# Antibody Fv design against a Bacteroidota secretion sorting domain

The target is a Bacteroidota protein containing a secretion system C-terminal sorting domain. The site is mainly a face of beta strands, bordered by a loop and a short helix.

Target sequence: MIKKLLCVMLFLLSYGWTEAQQIATTTDNPLPLEEQLSFYPNPAKEEVQLTNTTGDLVECTVFNILGDKVVSKSLASVQTDLSLEHVPSGVYIVAFYYKGQTITERLIKE

Starting Fv: VH: EVQLVESGAEVKKPGSSVKVSCMASGGFFSSYVFSWVRQAPGQGLEWMGGILLILDKINYAQKFQGRVTITADASTSTVYMELSSLRSEDTAVYYCARANPFAPPGEPRNGMDVWGQGTTVTVSS VL: QSALTQPASLSGSPGQSITISCSGSSSYFSDGYKISWYQQHPGKAPKLIIYDVSNRPSGVSDRLSGSKSGTTASLTISGLQAEDEADYYCSSSRFGLKIVFGGGTKLTVL

The predicted pose of the binder on its target:
């Protein structure tokens, strides 16, 4: 990151806190939702482990590529197992629903 | 809070091309279908094509196949529609619209629930 | 020629109920196709008023209802009001990537 301050005696922001505050705001960001809501393994065989570190209840739905719902699961724990035993091999979309957002990721079932 | 903002009006000569942009705010860009729908003066709605990035799928209406190109840039949350070989019949308002094929229960699914303001394209000599 | 046929115009008096029809070939009414309705006031973008045949988005009046029978979808507006004067379009869509529109119906409230 390139610092953009010019200082006569000591490195300071020319507009008071403006440029220092820009740097400070990057340290306040929570983990991206994609890091808080995930699954493993991918590709999957018989089972995936769904991860939810948000601290809240999150709903999850798996869709086939035609948009049909395959399975839904409530994620009340940090780790939740989801069986894919009866799910045909193919490409699927895993959708997490959290605070009015839909977060999707491709799942490959082998 | 989700909005689609389209680029400004265009005046074009026959035989040229036009490229309209549609910037999406709010939500996750790659999860949605973005469609282009046009409306000639006094006429109905006409679907031109759509794109869904999570599945790398683009589909065009047969009428526009070969003249329309839809692209997207996820880094800027922007969808583009380019229409080539323009003719006077292409004079219309061009809308972008968004649908969520993966919407939760109780929210619109597969319907275009967010629309841009429309971009007027006029083709005249 | 529109893939879905609607009456070109309809009229009704305030307080009356009216029904707008939308008909087409059986392919637009089966096998993963979903019916939607849009309302468009002059100079405005279309607004989704019915999705998946009969569901209302949040903020759409319960005076509007949708149904389907065979190869005909219907939009019913009860208790007509002046603001219902608009153009109405049906559509049929498969996964949001294969979309057709009806020709539109101009509704006049007299």
């Amino acid at each position: 990151m390139i610092k953009k301050l010019l200082c006569v005696m000591l490195f300071l922001l020319s507009y008071g806190w403006t440029e220092a505050q820009q740097i400070a705001t990057t340290t306040d960001n929570p983990l991206p939702l994609e890091e808080q809501l995930s699954f493993y393994p991918n590709p999957a065989k018989e089972e995936v482990q769904l991860t939810n570190t948000t601290g809240d209840l999150v709903e999850c739905t798996v869709f086939n590529i035609l948009g049909d719902k395959v399975v839904s699961k409530s994620l009340a724990s940090v780790q939740t197992d989801l069986s894919l035993e009866h799910v045909p091999s193919g490409v699927y979309i895993v959708a997490f629903y959290y605070k009015g957002q839909t977060i999707t990721e491709r799942l490959i079932k082998e | 809070e989700v909005q689609l903002v389209e680029s400004g009006a265009e005046v074009k000569k026959p035989g040229s091309s036009v490229k309209v942009s549609c910037m999406a705010s709010g939500g996750f860009f790659s999860s949605y279908v973005f469609s282009w729908v046009r409306q000639a003066p006094g006429q109905g709605l006409e679907w031109m094509g759509g794109i869904l990035l999570i599945l790398d799928k683009i589909n065009y209406a047969q009428k526009f196949q070969g003249r329309v190109t839809i692209t997207a840039d996820a880094s800027t949350s922007t969808v583009y529609m380019e229409l080539s070989s323009l003719r006077s019949e292409d004079t219309a308002v061009y809308y972008c619209a968004r649908a969520n094929p993966f919407a939760p229960p109780g929210e619109p699914r597969n319907g275009m629930d967010v629309w841009g303001q429309g971009t007027t394209v006029t083709v005249s000599s | 020629q529109s893939a879905l046929t609607q009456p070109a115009s309809l009229s009704g008096s305030p307080g009356q109920s009216i029904t707008i029809s939308c008909s087409g070939s059986s392919s637009y009414f089966s096998d993963g196709y979903k019916i939607s309705w849009y309302q468009q006031h002059p100079g405005k973008a279309p607004k989704l008023i019915i999705y998946d045949v009969s569901n209302r988005p949040s903020g759409v009046s319960d005076r509007l209802s949708g149904s389907k029978s065979g190869t005909t979808a219907s939009l019913t507006i009860s208790g007509l009001q002046a603001e219902d004067e608009a153009d109405y379009y049906c559509s049929s869509s498969r996964f949001g990537l294969k979309i057709v529109f009806g020709g539109g119906t101009k509704l006049t409230v007299l």

Binder residues carry H: for the heavy chain or L: for the light chain, and target residues have no prefix. Numbering runs sequentially along each chain rather than following an antibody scheme. All structures and binding effects here are model predictions, and experiments might show otherwise.

Variant 1. H:Ser31 to Thr is paired with H:Pro104 to Met. In the starting design, the CDR-H1 serine hydrogen bonds to Thr104 and the CDR-H3 proline rests against Tyr97. The pair is predicted to diminish binding and is dropped. No reliable pose emerges. An extra methyl group may crowd Thr104, or CDR-H3 may miss the proline's rigidity.

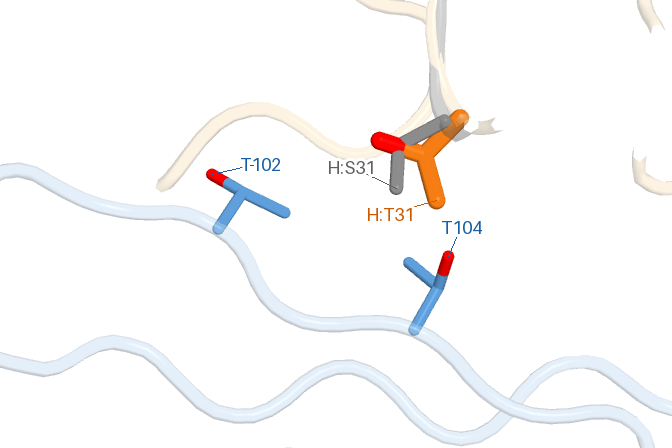
H:Ser31 to Thr near Thr102 and Thr104, with the variant laid onto the earlier pose, the old side chain gray, the new one orange and target residues blue. Only one of the repeated predictions is pictured each time, with dashes for its possible hydrogen bonds; a bond that most other predictions lack is treated as absent in the text.

Variant 2. H:Leu55 to Tyr replaces a CDR-H2 side chain that leans on Ile93. The variant underperforms the starting design in silico and is set aside. Its placement on the target is uncertain, but a long, rigid ring may fit this nonpolar patch less well than leucine.

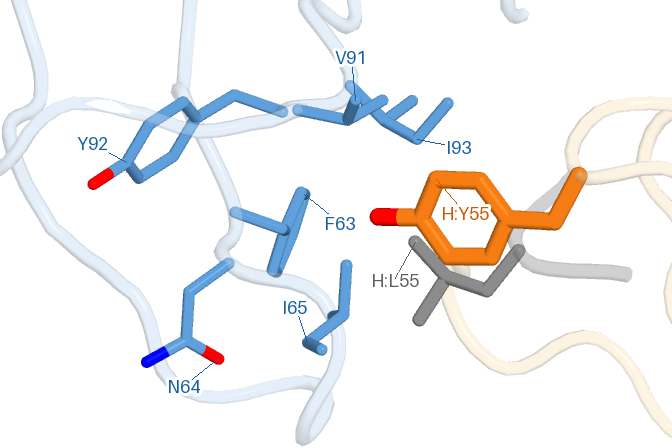
H:Leu55 to Tyr, with target residues including Phe63, Ile65, Val91 and Ile93.

Variant 3. H:Ile54 to Gln alters the neighbouring CDR-H2 residue, which lies against Ile93 and Arg106. This variant is predicted to bind worse, so the isoleucine stays. The model cannot settle on a pose. A flexible, polar amide is probably a poor substitute for branched hydrocarbon beside Ile93.

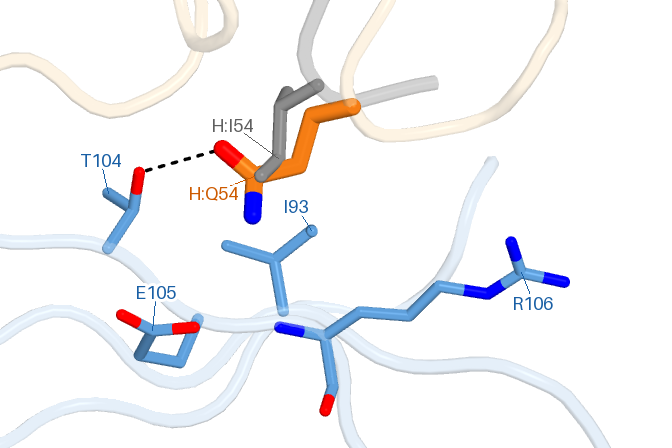
H:Ile54 to Gln beside Ile93, Thr104, Glu105 and Arg106.

Variant 4. H:Phe28 to Leu removes a CDR-H1 ring that sits on Ile103. The modelled interface deteriorates, and the swap is not kept. There is no dependable pose to inspect, though the smaller leucine may cover too little of this surface.

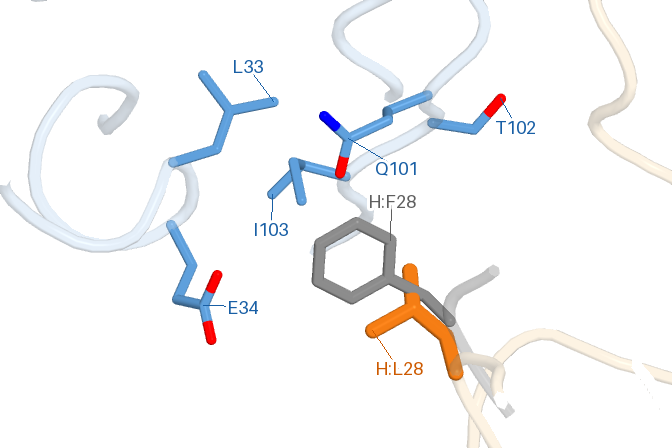
H:Phe28 to Leu near Leu33, Glu34, Gln101 and Ile103.

Variant 5. H:Ile54 to Arg comes with H:Pro101 to Gln. The isoleucine contacts Ile93 and Arg106, while the CDR-H3 proline only grazes Phe63. The result is expected to be a weaker binder, and the starting design remains in place. The binding geometry is unresolved. Arginine could bring an unwelcome positive charge close to Arg106, but loosening CDR-H3 could also contribute.

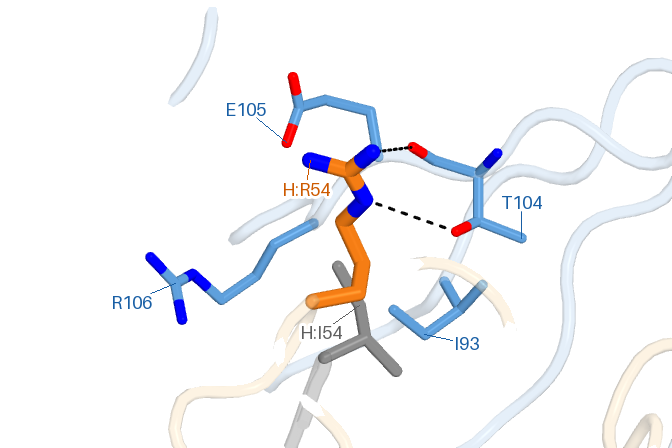
H:Ile54 to Arg beside Ile93, Thr104, Glu105 and Arg106.

Variant 6. H:Phe28 to Trp and H:Ser30 to Asn both change CDR-H1, where the phenylalanine touches Ile103 and the serine has no lasting target contact. Together they are predicted to boost binding, and this becomes the best design so far. The tryptophan keeps Ile103, extends to Leu33, Glu34 and Gln101, and hydrogen bonds to Gln101. H:Asn30 stays clear of the target. The broader ring is the likelier cause, consistent with variant 4, although neither swap is tested alone.

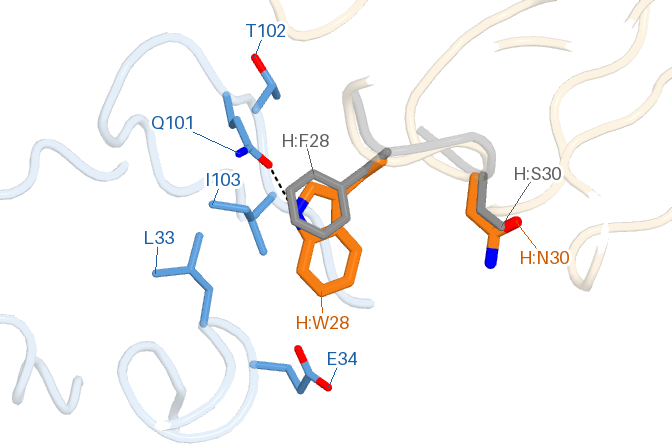
H:Phe28 to Trp and H:Ser30 to Asn, with Leu33, Glu34, Gln101, Thr102 and Ile103.

Variant 7. H:Tyr32 to Phe is combined with H:Leu55 to Trp. The CDR-H1 tyrosine just brushes Thr102, and the leucine contacts Ile93. Binding is predicted to be far worse than for the best design so far, and both swaps are discarded. No trustworthy pose is found. As in variant 2, an aromatic ring at H:55 may be too bulky, but the missing tyrosine hydroxyl could matter too.

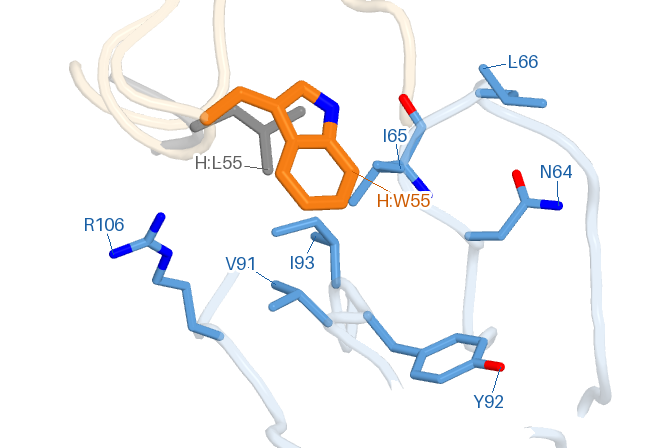
H:Leu55 to Trp near Ile65, Val91, Ile93 and Arg106, with the variant laid onto the earlier pose.

Variant 8. H:Arg109 to His shortens a CDR-H3 residue that lies on Phe63 and hydrogen bonds to the Gly67 backbone. The variant outperforms the best design so far in silico and replaces it. Histidine makes only a glancing contact with Gly67, so added contacts do not explain the gain. The arginine is close to Lys69 in the starting model, and a mostly neutral side chain may relieve that repulsion.

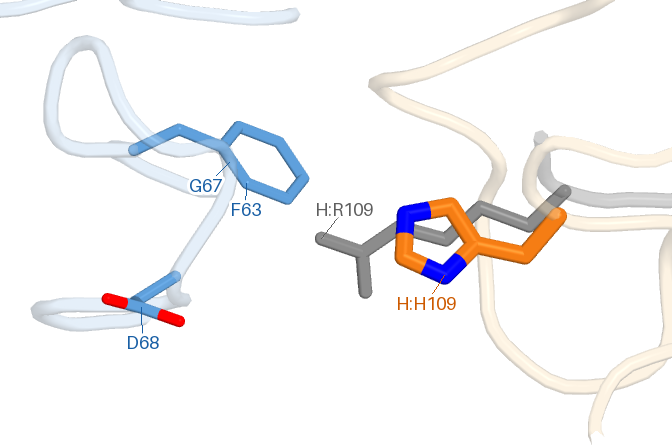
H:Arg109 to His near Phe63, Gly67 and Asp68.

Variant 9. H:Ile54 to Val trims one carbon from a side chain now modelled against Ile93 and Thr104. Predicted binding is essentially unchanged, and the swap is not adopted at this step. Valine retains both neighbours and also meets Glu105. Unlike glutamine or arginine, it preserves the branched, nonpolar character that this spot seems to need.

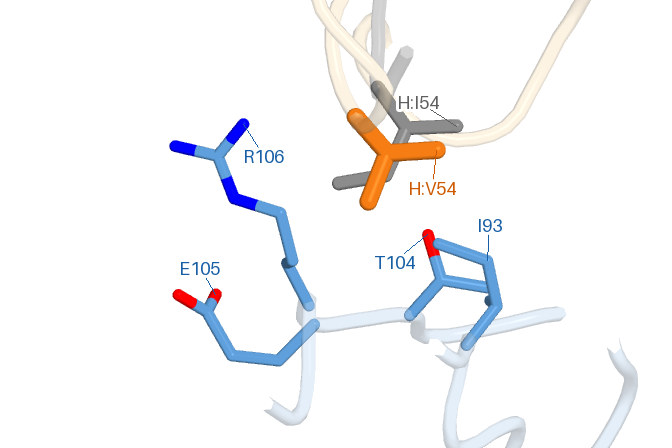
H:Ile54 to Val beside Ile93, Thr104, Glu105 and Arg106.

Variant 10. L:Phe95 to Pro changes the CDR-L3 residue resting on the target loop at Leu66 and Gly67. The modelled interface improves, and the proline is carried forward. It touches the same residues as the phenylalanine, so the contacts leave the gain unexplained. A compact side chain or a different CDR-L3 shape may suit this loop better.

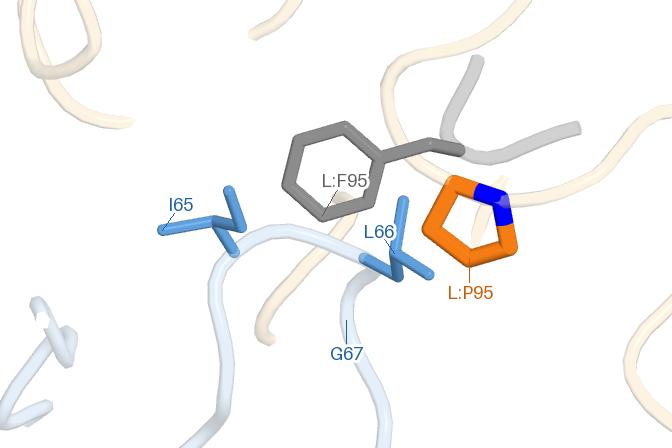
L:Phe95 to Pro next to Ile65, Leu66 and Gly67.

Variant 11. H:Ser31 to Trp is made together with H:Asp56 to Leu. The serine nestles against Thr102 and Thr104, hydrogen bonding to the backbone of the first and to the second. The CDR-H2 aspartate forms a salt bridge with Arg106. This variant is expected to be a much weaker binder and goes no further. Its pose is unreliable. Either swap could be responsible, since tryptophan puts great bulk in a close polar contact and leucine cannot pair with a charge.

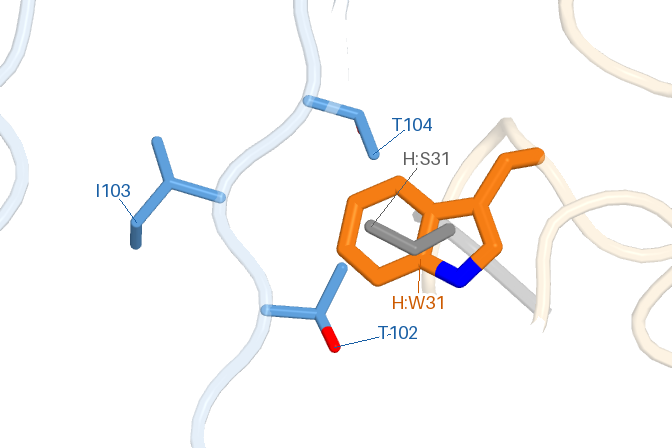
H:Ser31 to Trp beside Thr102, Ile103 and Thr104.

Variant 12. H:Asn100 to Gln accompanies L:Pro95 to Val. The CDR-H3 asparagine touches and hydrogen bonds to Thr102, while the proline contacts Leu66 and Gly67. The pair underperforms badly in silico, leaving the best design so far unchanged. Glutamine has no stable target contact, and valine keeps only Leu66. H:Ile54 also loses its contact with Arg106, which new contacts from H:Phe102 to Gly67 and H:Pro105 to Tyr97 do not offset. The longer amide may be unable to hold the bond to Thr102, though the valine's share is unknown.

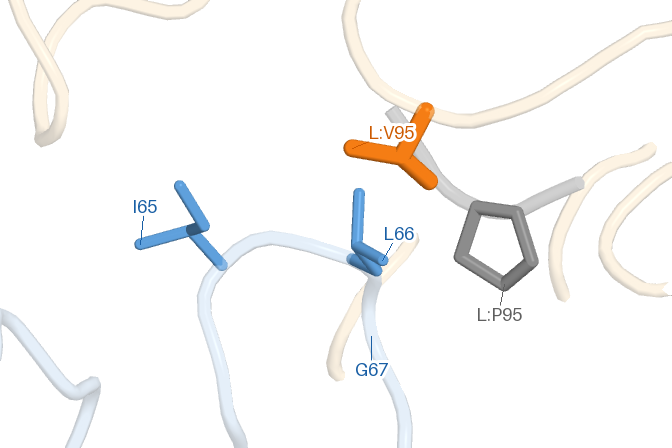
L:Pro95 to Val next to Ile65, Leu66 and Gly67.

Variant 13. H:Ile54 to Val returns, this time with L:Pro95 to Asp. Here the isoleucine touches Ile93, Thr104, Glu105 and Arg106, and the proline touches Leu66 and Gly67. The combination is predicted to boost binding greatly, and both swaps enter the best design so far. Valine contacts Ile93, Thr104 and Glu105, with a hydrogen bond from its backbone to Arg106. Aspartate touches only Leu66, but its neighbour L:Arg94 gains a hydrogen bond to the Leu66 backbone. H:Ser31 adds one to the Thr104 backbone, and H:Phe102 reaches Gly67. Since valine alone makes little difference in variant 9, the aspartate may be helping to position CDR-L3, although the swaps could depend on each other.

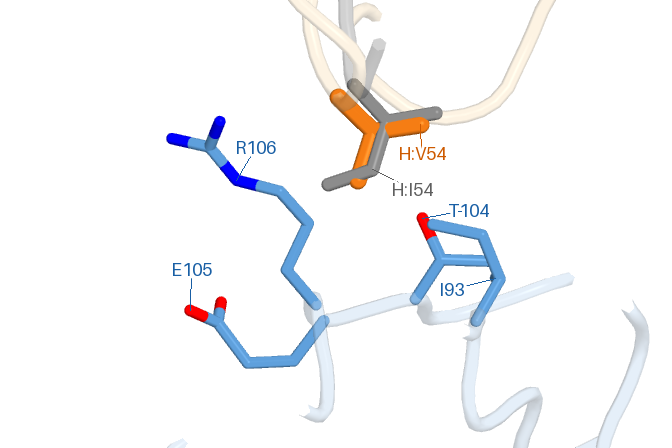
H:Ile54 to Val with Ile93, Thr104, Glu105 and Arg106.

Variant 14. H:Tyr32 to Arg puts a charged chain in place of the ring that skims Thr102. The modelled interface deteriorates sharply, and the tyrosine is retained. Arginine likewise skims Thr102, but H:Ser31 loses its packing on Thr102 and its hydrogen bonds to the Thr102 and Thr104 backbone. H:Trp28 instead touches Thr102 and bonds to its backbone. This suggests that the tyrosine holds CDR-H1 in shape.

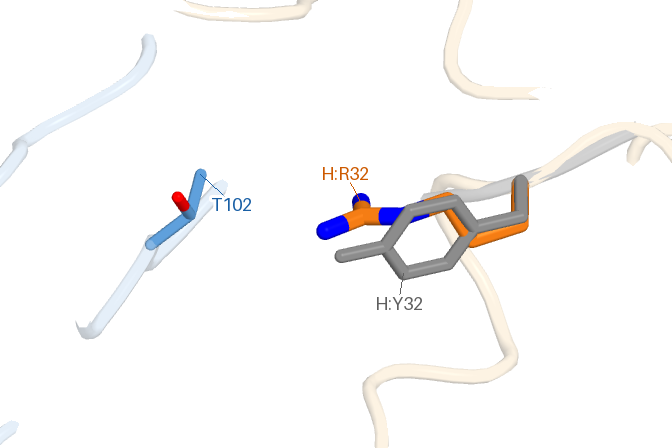
H:Tyr32 to Arg near Thr102, with the old binder laid onto the new pose.

Variant 15. H:Tyr32 to Ile tries an aliphatic residue at the same marginal contact with Thr102. It is predicted to bind much worse and is not taken forward. Isoleucine makes no consistent target contact. H:Trp28 picks up Thr102, but H:Ser31 and H:Asn100 no longer pack against it, and the serine's bond to the Thr104 backbone disappears. Hydrophobicity alone apparently cannot replace the support that tyrosine gives its neighbours.

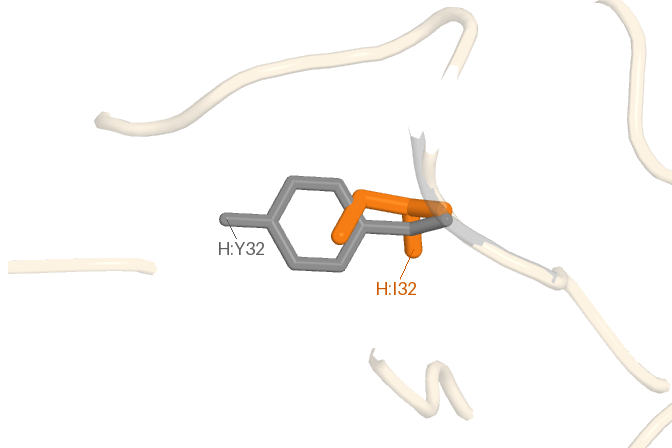
H:Tyr32 to Ile, with the old binder laid onto the new pose and no target residue close enough to draw.

Variant 16. H:Ser31 to Val is joined by H:Phe102 to Gly. The serine hydrogen bonds to Thr102 and Thr104. The CDR-H3 phenylalanine covers Phe63, Gly67 and Ile93, and its backbone bonds to Tyr97. A far weaker binder is expected, so neither swap is kept. The model finds no convincing pose. Valine lacks the serine's hydroxyl, while glycine removes a central hydrophobic contact and loosens the loop, so both plausibly contribute.

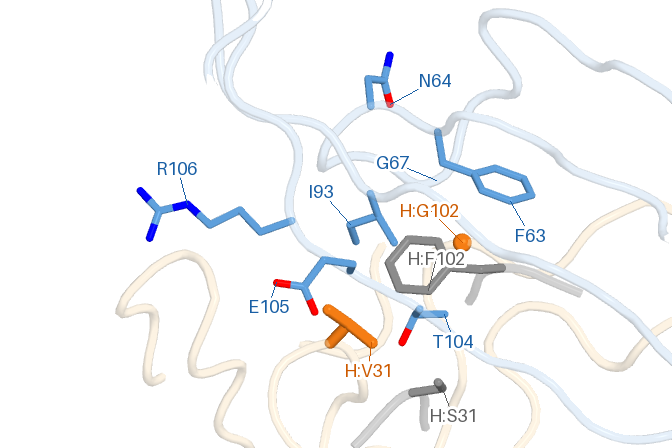
H:Phe102 to Gly and H:Ser31 to Val, with target residues including Phe63, Gly67, Ile93 and Thr104.

The best design overall is variant 13, which has a confidently modelled interface and is predicted to bind far better than the start. It carries H:Phe28 to Trp, H:Ser30 to Asn, H:Ile54 to Val, H:Arg109 to His and L:Phe95 to Asp.

Final Fv: VH: EVQLVESGAEVKKPGSSVKVSCMASGGWFNSYVFSWVRQAPGQGLEWMGGILLVLDKINYAQKFQGRVTITADASTSTVYMELSSLRSEDTAVYYCARANPFAPPGEPHNGMDVWGQGTTVTVSS VL: QSALTQPASLSGSPGQSITISCSGSSSYFSDGYKISWYQQHPGKAPKLIIYDVSNRPSGVSDRLSGSKSGTTASLTISGLQAEDEADYYCSSSRDGLKIVFGGGTKLTVL

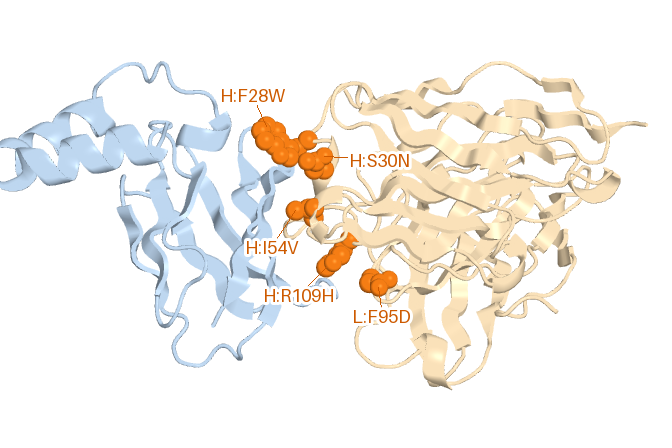
The final complex, with the target pale blue, the binder pale orange and side chains that differ from the start as orange spheres.

For this target, the predictions favor a hydrophobic centre with closely fitted polar contacts around it. H:Phe102 supplies a ring over Phe63 and Ile93, flanked by compact aliphatic residues: valine or isoleucine at H:54 and leucine at H:55. A broad aromatic at H:28 spans Leu33, Glu34 and Ile103. Short polar side chains at H:31 and H:100 bond to the strand carrying Thr102 and Thr104, apparently supported by H:Tyr32. At the edges, H:Asp56 pairs with Arg106, CDR-H3 meets Tyr97 through its backbone and H:Pro104, and L:Arg94 bonds to the Leu66 backbone and pairs with Asp68. Histidine is preferred to arginine at H:109, and proline or aspartate to phenylalanine at L:95, the aspartate being tested only alongside H:Val54.

The predictions argue against leucine at H:28, long polar residues at H:54, aromatics at H:55, and replacing H:Tyr32 despite its slight target contact. They also discourage enlarging H:Ser31 or H:Asn100 and removing H:Asp56 or H:Phe102, though that evidence comes only from paired swaps.